The target is a DUF6883 domain-containing protein from Caulobacter, possibly a single domain of it. The site is a helix and a neighbouring strand with their adjoining loops, and the binder is a 123-residue nanobody, numbered sequentially along the chain.

Target sequence: MKLPGGESVQIDPRKLVDYALSPTHPVGKHKARLFASRLGLTQADAPALEAALRIAAASQDATLIKSDAWGQRWQIDFMFQFGALSAMITSGWIVPADGSAVRLTSVFIARDPG

Starting nanobody: QVQLQESGGGLVQAGGSLRLSCAASGRTFSLLLMGWFRQAPGKEREFVTAIKWRTGSANYADSVKGRFTISRDNAKNTAYLQMNSLKPEDTAVYYCAGIFEDESAPGFLVFYWGQGTQVTVSS

A model of the two together, with the target as the first chain:
Amino acid sequence: MKLPGGESVQIDPRKLVDYALSPTHPVGKHKARLFASRLGLTQADAPALEAALRIAAASQDATLIKSDAWGQRWQIDFMFQFGALSAMITSGWIVPADGSAVRLTSVFIARDPG
Amino acid sequence: QVQLQESGGGLVQAGGSLRLSCAASGRTFSLLLMGWFRQAPGKEREFVTAIKWRTGSANYADSVKGRFTISRDNAKNTAYLQMNSLKPEDTAVYYCAGIFEDESAPGFLVFYWGQGTQVTVSS
């Protein structure tokens, strides 16, 4: 099952640069540490991560998590290799009920099971 | 494993043009996206342009819009970057980059960089 509207998504670059890949954000730094250690992917690589997320939204299987009067929340998990390292990325997306563009809501390195 | 073969760099006068090529080869992959990043001396690597392989839809950094055009040849798995109206500020190592899906492991996306091609624009 594919993300509805996944061919044309909005990704706020501040969610990447200023949060998920930010080594200084009070909460996001924990995500950024995992991106760096598990993929070697740092703040300077935000454009590469954005490209990967756009491709994943357009091409990878997605899971509907929640549906209500305001829209649908979807999740896409994909294995991603960056250089010599690979890890599972989890991305969250919102498909608004009003028909506005699908947007990235979250991204992080998936935790290892166990 | 995927290999990226880059060509087309060099030295050019300001106002001139260059065309870069990047060909993807290897076994058991689906090409999803190709593009270029660049890195000038003492600066971080920055996005230049990319083209989605299935649709041909392209996007560009603001600094190169109107001067650079990315295109693709599906049959050759090759992307081309036509760089016109070059400025000294365009001097950088240009890295072809691609996103691929491993056909033997669906859902596994791979990002590769090329080795880089020097582009030098003189006044």

At the outset, the binder's CDR3 pairs backbone to backbone with target strand residues M79 and Q81, while side chains from CDR1, CDR3 and the framework cover the helix. All structures here are predicted, and each effect comes from comparing modelled interfaces, with nothing measured. Each mutant is built on the best design so far, the incumbent.

The first mutation is F111->L in CDR3, where the phenylalanine lies against target A48, F80 and F82 and bonds through its backbone to Q81. Set against the incumbent, the mutant has superior predicted binding and is carried forward. Leucine keeps F80 and the backbone bond but gives up A48 and F82, while binder K52 gains contact with target I55. The contacts do not readily explain the improvement.

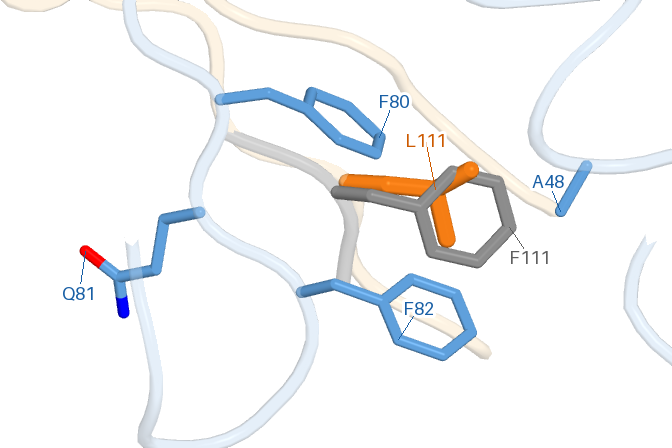
F111->L beside target A48, F80, Q81 and F82, with the old side chain gray, the new one orange and target residues blue. Throughout, dashed lines are the polar contacts of just the one model drawn; the text goes by what most predictions agree on, which may be fewer bonds.

G107->D changes a CDR3 glycine whose backbone hydrogen-bonds to target M79. Should the binder carry it, its affinity is expected to fall steeply. The model finds no convincing pose. Charge is a likely cause, since the new carboxylate would sit near the target's acidic D61 and D77.

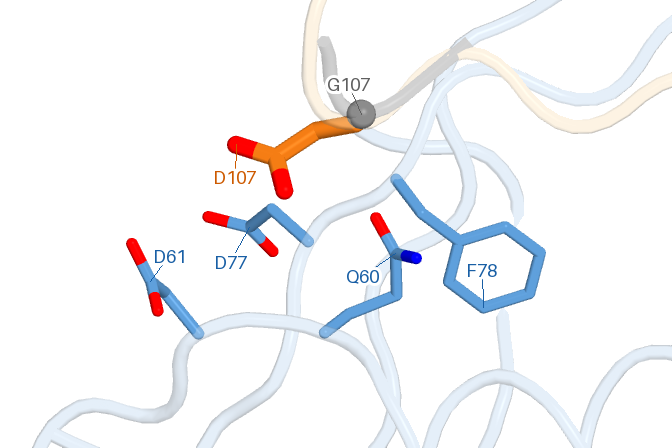
G107->D with target Q60, D61, D77 and F78.

N59->D + E101->H alters a CDR2 asparagine with no stable target contact and a CDR3 glutamate that grazes target Q60. In this mutant, the predicted association is much weaker than in the incumbent. Neither new residue holds a contact, and binder K52 leaves target I55. Such small changes do not account for the drop, and neither mutation can be singled out.

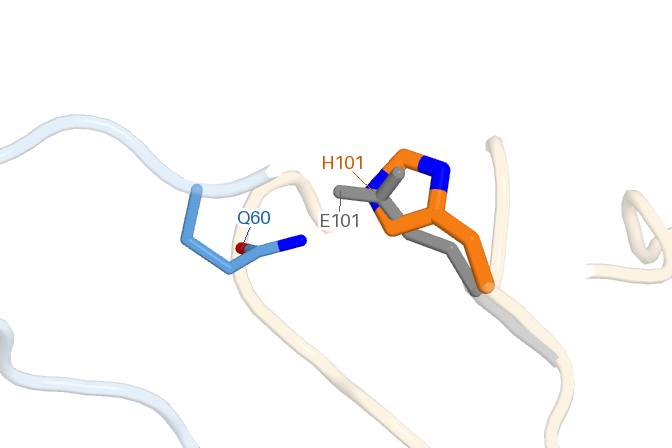
E101->H near target Q60.

L109->F replaces a CDR3 leucine that nestles against target A56, Q60 and F78, its backbone paired with M79 and Q81. The computed effect on binding is a large reduction. Phenylalanine retains all this and adds I55, and binder F108 reaches target S86, but binder F37 and K52 lose target A48 and I55 respectively. The ring is probably too bulky for the space between helix and strand, shifting the rest of the nanobody.

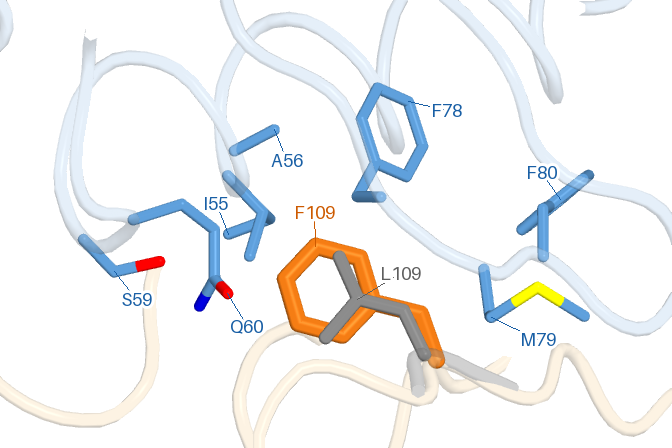
L109->F among target I55, A56, Q60, F78 and F80.

L32->W + G107->A changes the CDR1 leucine resting on target I55, along with the glycine bonded to M79. This form is predicted to perform far worse than the incumbent. No reliable pose emerges. Tryptophan might crowd the helix, or a methyl might disturb CDR3 without offering a hydrogen bond in return, but the two cannot be separated.

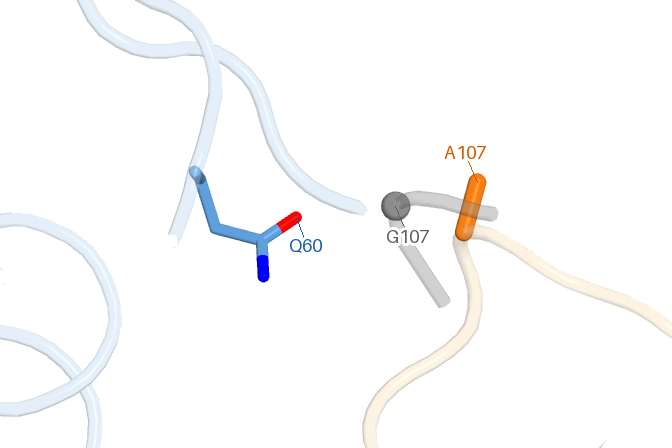
G107->A near target Q60, with the mutant laid onto the earlier design's pose.

L32->G removes that same CDR1 side chain from target I55. Predicted binding after the change is sharply reduced. Glycine only brushes I55, and binder F37 and K52 again slip off the helix. Position 32 seems to need a side chain that reaches I55, and glycine may also loosen the loop.

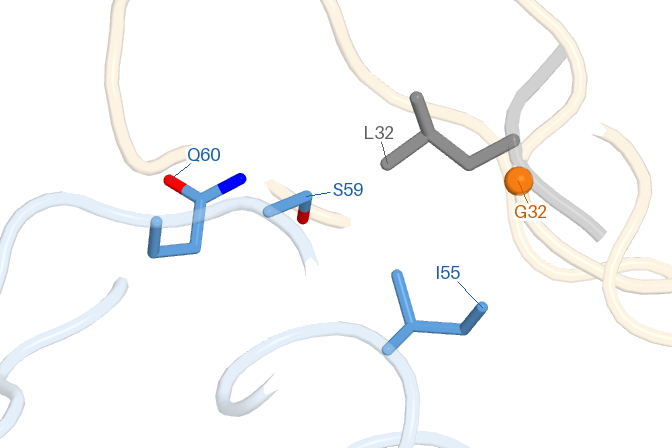
L32->G beside target I55, S59 and Q60.

Next door, L33->P replaces another CDR1 leucine lying on target I55. Compared with the incumbent, its modelled binding is markedly inferior. The complex cannot be placed with confidence. Proline lacks an amide hydrogen and restricts the backbone, so it may distort the end of CDR1.

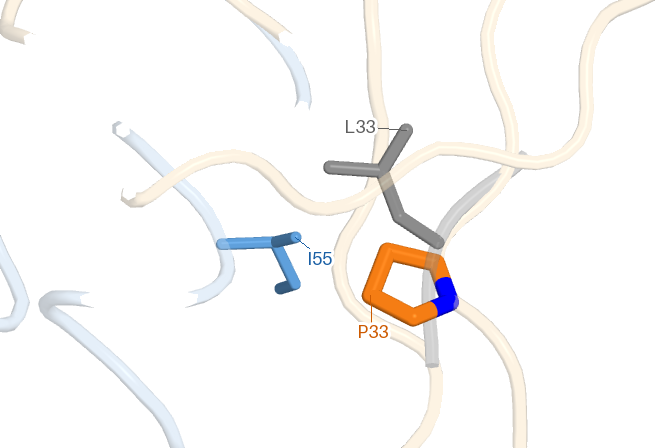
L33->P near target I55, with the mutant laid onto the earlier design's pose.

I99->M concerns a CDR3 isoleucine that covers A51, A52 and I55 on the target helix. With this mutation, affinity is expected to drop a long way. There is no trustworthy pose to inspect. Plausibly, the compact, branched isoleucine fits the shallow alanine surface in a way that the longer, more flexible methionine cannot.

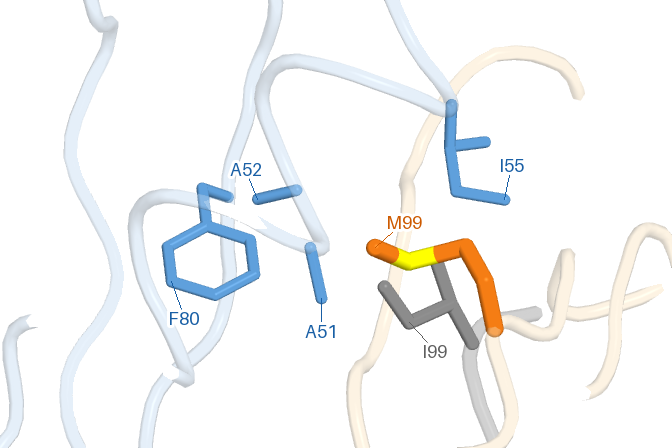
I99->M with target A51, A52, I55 and F80.

L111->T changes the binder leucine that touches target F80 and pairs with the Q81 backbone. The mutant's predicted hold on the target is much weaker than the incumbent's. The model settles on no clear arrangement. Threonine is probably too short to cover this hydrophobic patch, and it brings a hydroxyl close to it.

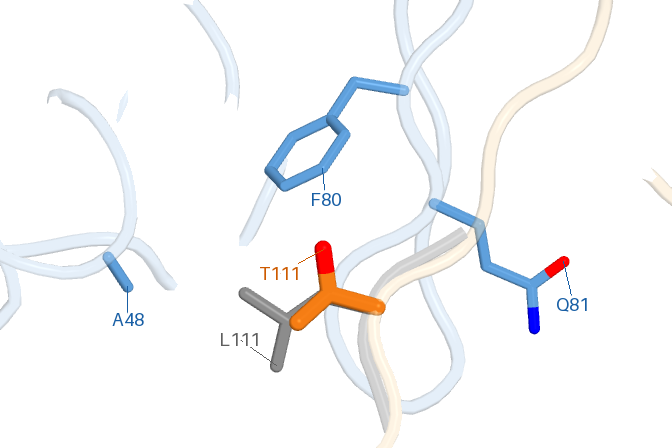
L111->T near target A48, F80 and Q81, with the mutant laid onto the earlier design's pose.

G107->L + L109->W enlarges both the glycine bonded to target M79 and the leucine seated against A56, Q60 and F78. The predicted effect is a severe reduction in binding. No dependable pose results. Overcrowding at 109 would agree with the phenylalanine mutant, although leucine at 107 could contribute as well.

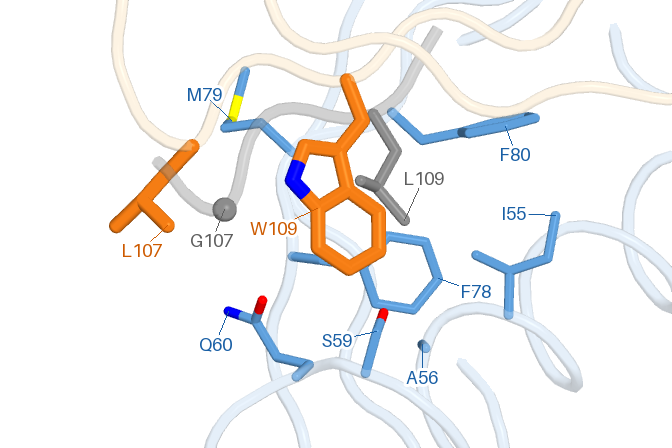
G107->L + L109->W with target I55, A56, Q60, F78 and M79.

L33->F puts a ring in place of the CDR1 leucine on target I55. In the model, this form performs far worse than the incumbent. Phenylalanine touches A51 as well as I55, but binder F37, K52 and I99 lose target A48, I55 and A52 respectively. The extra bulk seems to prop the nanobody away from the helix, so one local gain costs contacts elsewhere.

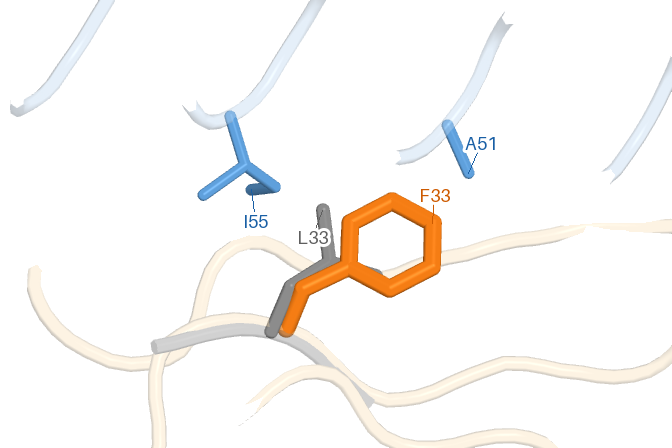
L33->F against target A51 and I55.

G107->N returns to the glycine and its backbone bond with target M79. Predicted binding after this mutation is improved, and the mutant becomes the incumbent. Asparagine keeps that bond, lies against Q60, D61 and F78, and hydrogen-bonds to the backbones of D61 and D77. This apparently outweighs the loss of binder K52 on target I55, binder F108 on Q81, and the salt bridge from binder R54 to target E7.

The comparison with aspartate is instructive, because the two are nearly the same size. A neutral amide can donate hydrogen bonds to backbone carbonyls, whereas a carboxylate cannot and would be repelled by nearby acids.

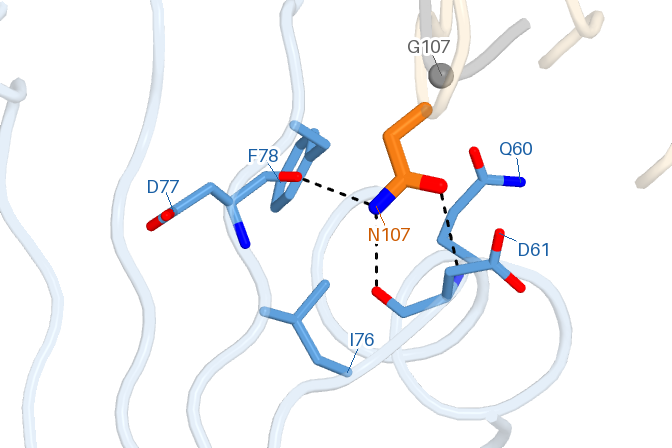
G107->N among target Q60, D61, I76, D77 and F78.

F108->L shrinks the CDR3 residue that now rests on target M79. Set against the new incumbent, its computed binding is greatly inferior. Leucine still touches M79, and binder R54 even regains its salt bridge to target E7, so the contacts leave the result unexplained. The ring may cover methionine better or help shape the loop.

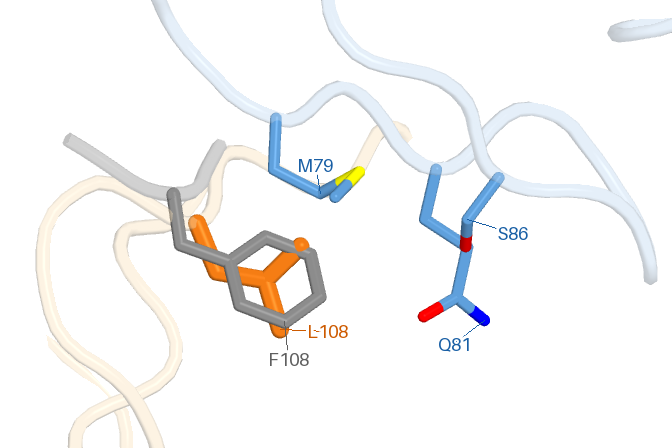
F108->L with target M79, Q81 and S86.

V110->I lengthens a CDR3 valine lying against target Q81. Should the binder carry it, its predicted affinity holds about steady, and the incumbent stays. Isoleucine makes the same contact. Both residues are beta-branched and suit a strand, and the extra carbon appears to find nothing useful.

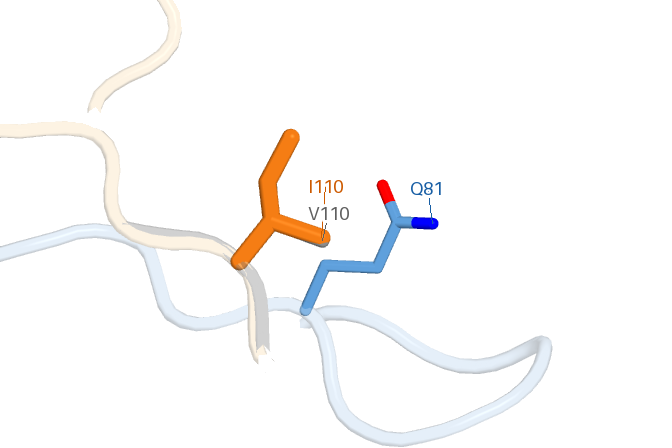
V110->I beside target Q81.

F108->P again replaces the binder ring on target M79. Here the modelled association is far weaker than in the incumbent. No credible pose is found. Besides removing the ring, proline probably constrains the very stretch of backbone that pairs with the target strand.

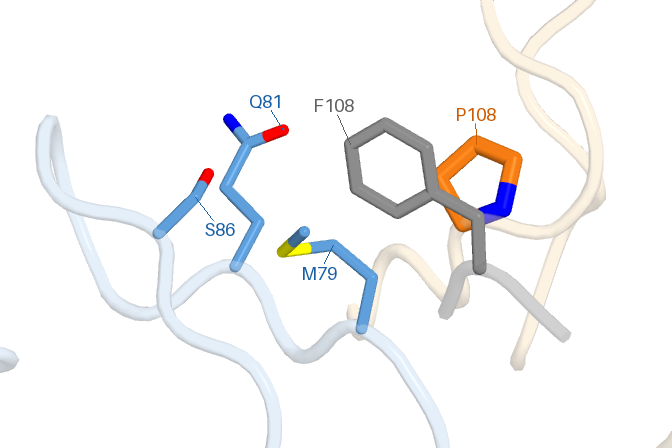
F108->P with target M79, Q81 and S86.

L32->Q + L111->Y changes the CDR1 leucine on target I55 and the CDR3 leucine that touches F80 and bonds to Q81. The predicted effect on binding is an improvement, and both mutations are kept. Glutamine still reaches I55. Tyrosine spans A48, F80 and F82, with backbone bonds to Q81 and now G83. Elsewhere, binder F47 meets target P47, and binder E101 and N107 gain hydrogen bonds to target S59 and Q60 respectively, while binder L33 and F37 leave the helix. Longer strand pairing and a slight reseating may explain the gain, but neither mutation is tested alone, so the credit belongs to the pair.

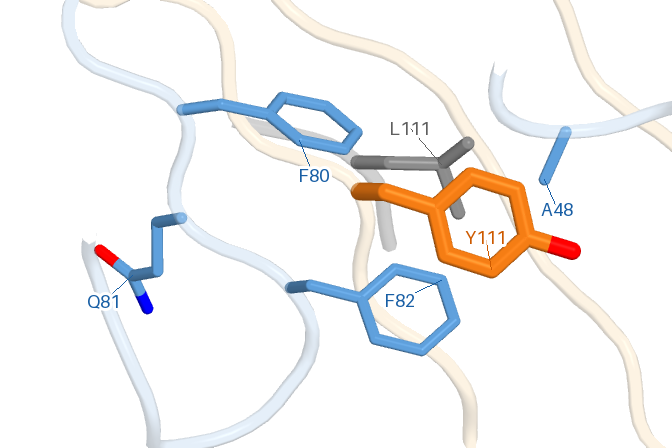
L111->Y with target A48, F80, Q81 and F82.

The best design overall therefore differs from the start by L32->Q + G107->N + F111->Y. Its interface is modelled with confidence, and its predicted binding is far better than the starting nanobody's.

Final nanobody: QVQLQESGGGLVQAGGSLRLSCAASGRTFSLQLMGWFRQAPGKEREFVTAIKWRTGSANYADSVKGRFTISRDNAKNTAYLQMNSLKPEDTAVYYCAGIFEDESAPNFLVYYWGQGTQVTVSS

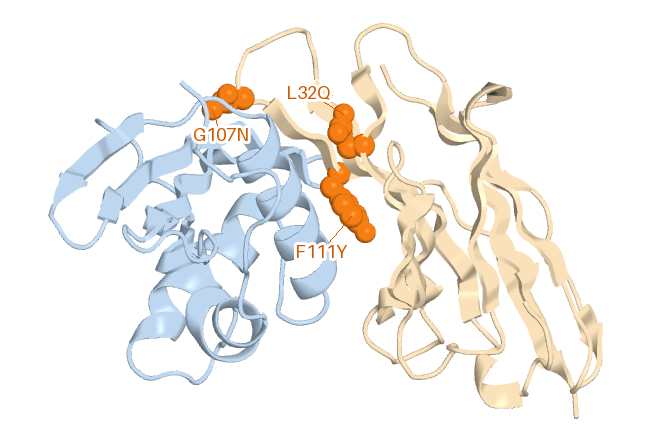
The whole final complex, with the target pale blue, the binder pale orange and the side chains that differ from the start as orange spheres.

For this target, the predictions favor a CDR3 whose residues 107 to 111 pair with the target backbone at M79, Q81 and G83. Binder position 107 does best with asparagine, a neutral hydrogen-bond donor beside target D61 and D77. Position 108 prefers phenylalanine on M79, 109 a leucine between helix and strand, and 110 accepts valine or isoleucine. Position 111 needs a sizeable side chain over target F80, either leucine or, alongside binder Q32, tyrosine.

On the helix, the predictions favor isoleucine at binder 99 over target A51, A52 and I55, leucine retained at 33, and a medium-sized side chain at 32 that reaches I55. The framework completes the modelled interface, with binder W113 on target F82 and binder R45 forming a salt bridge to target D45. The changes to avoid are negative charge at binder 107, aromatic bulk at 33 or 109, proline at 33 or 108, methionine at 99, and trimming to glycine at 32, leucine at 108 or threonine at 111.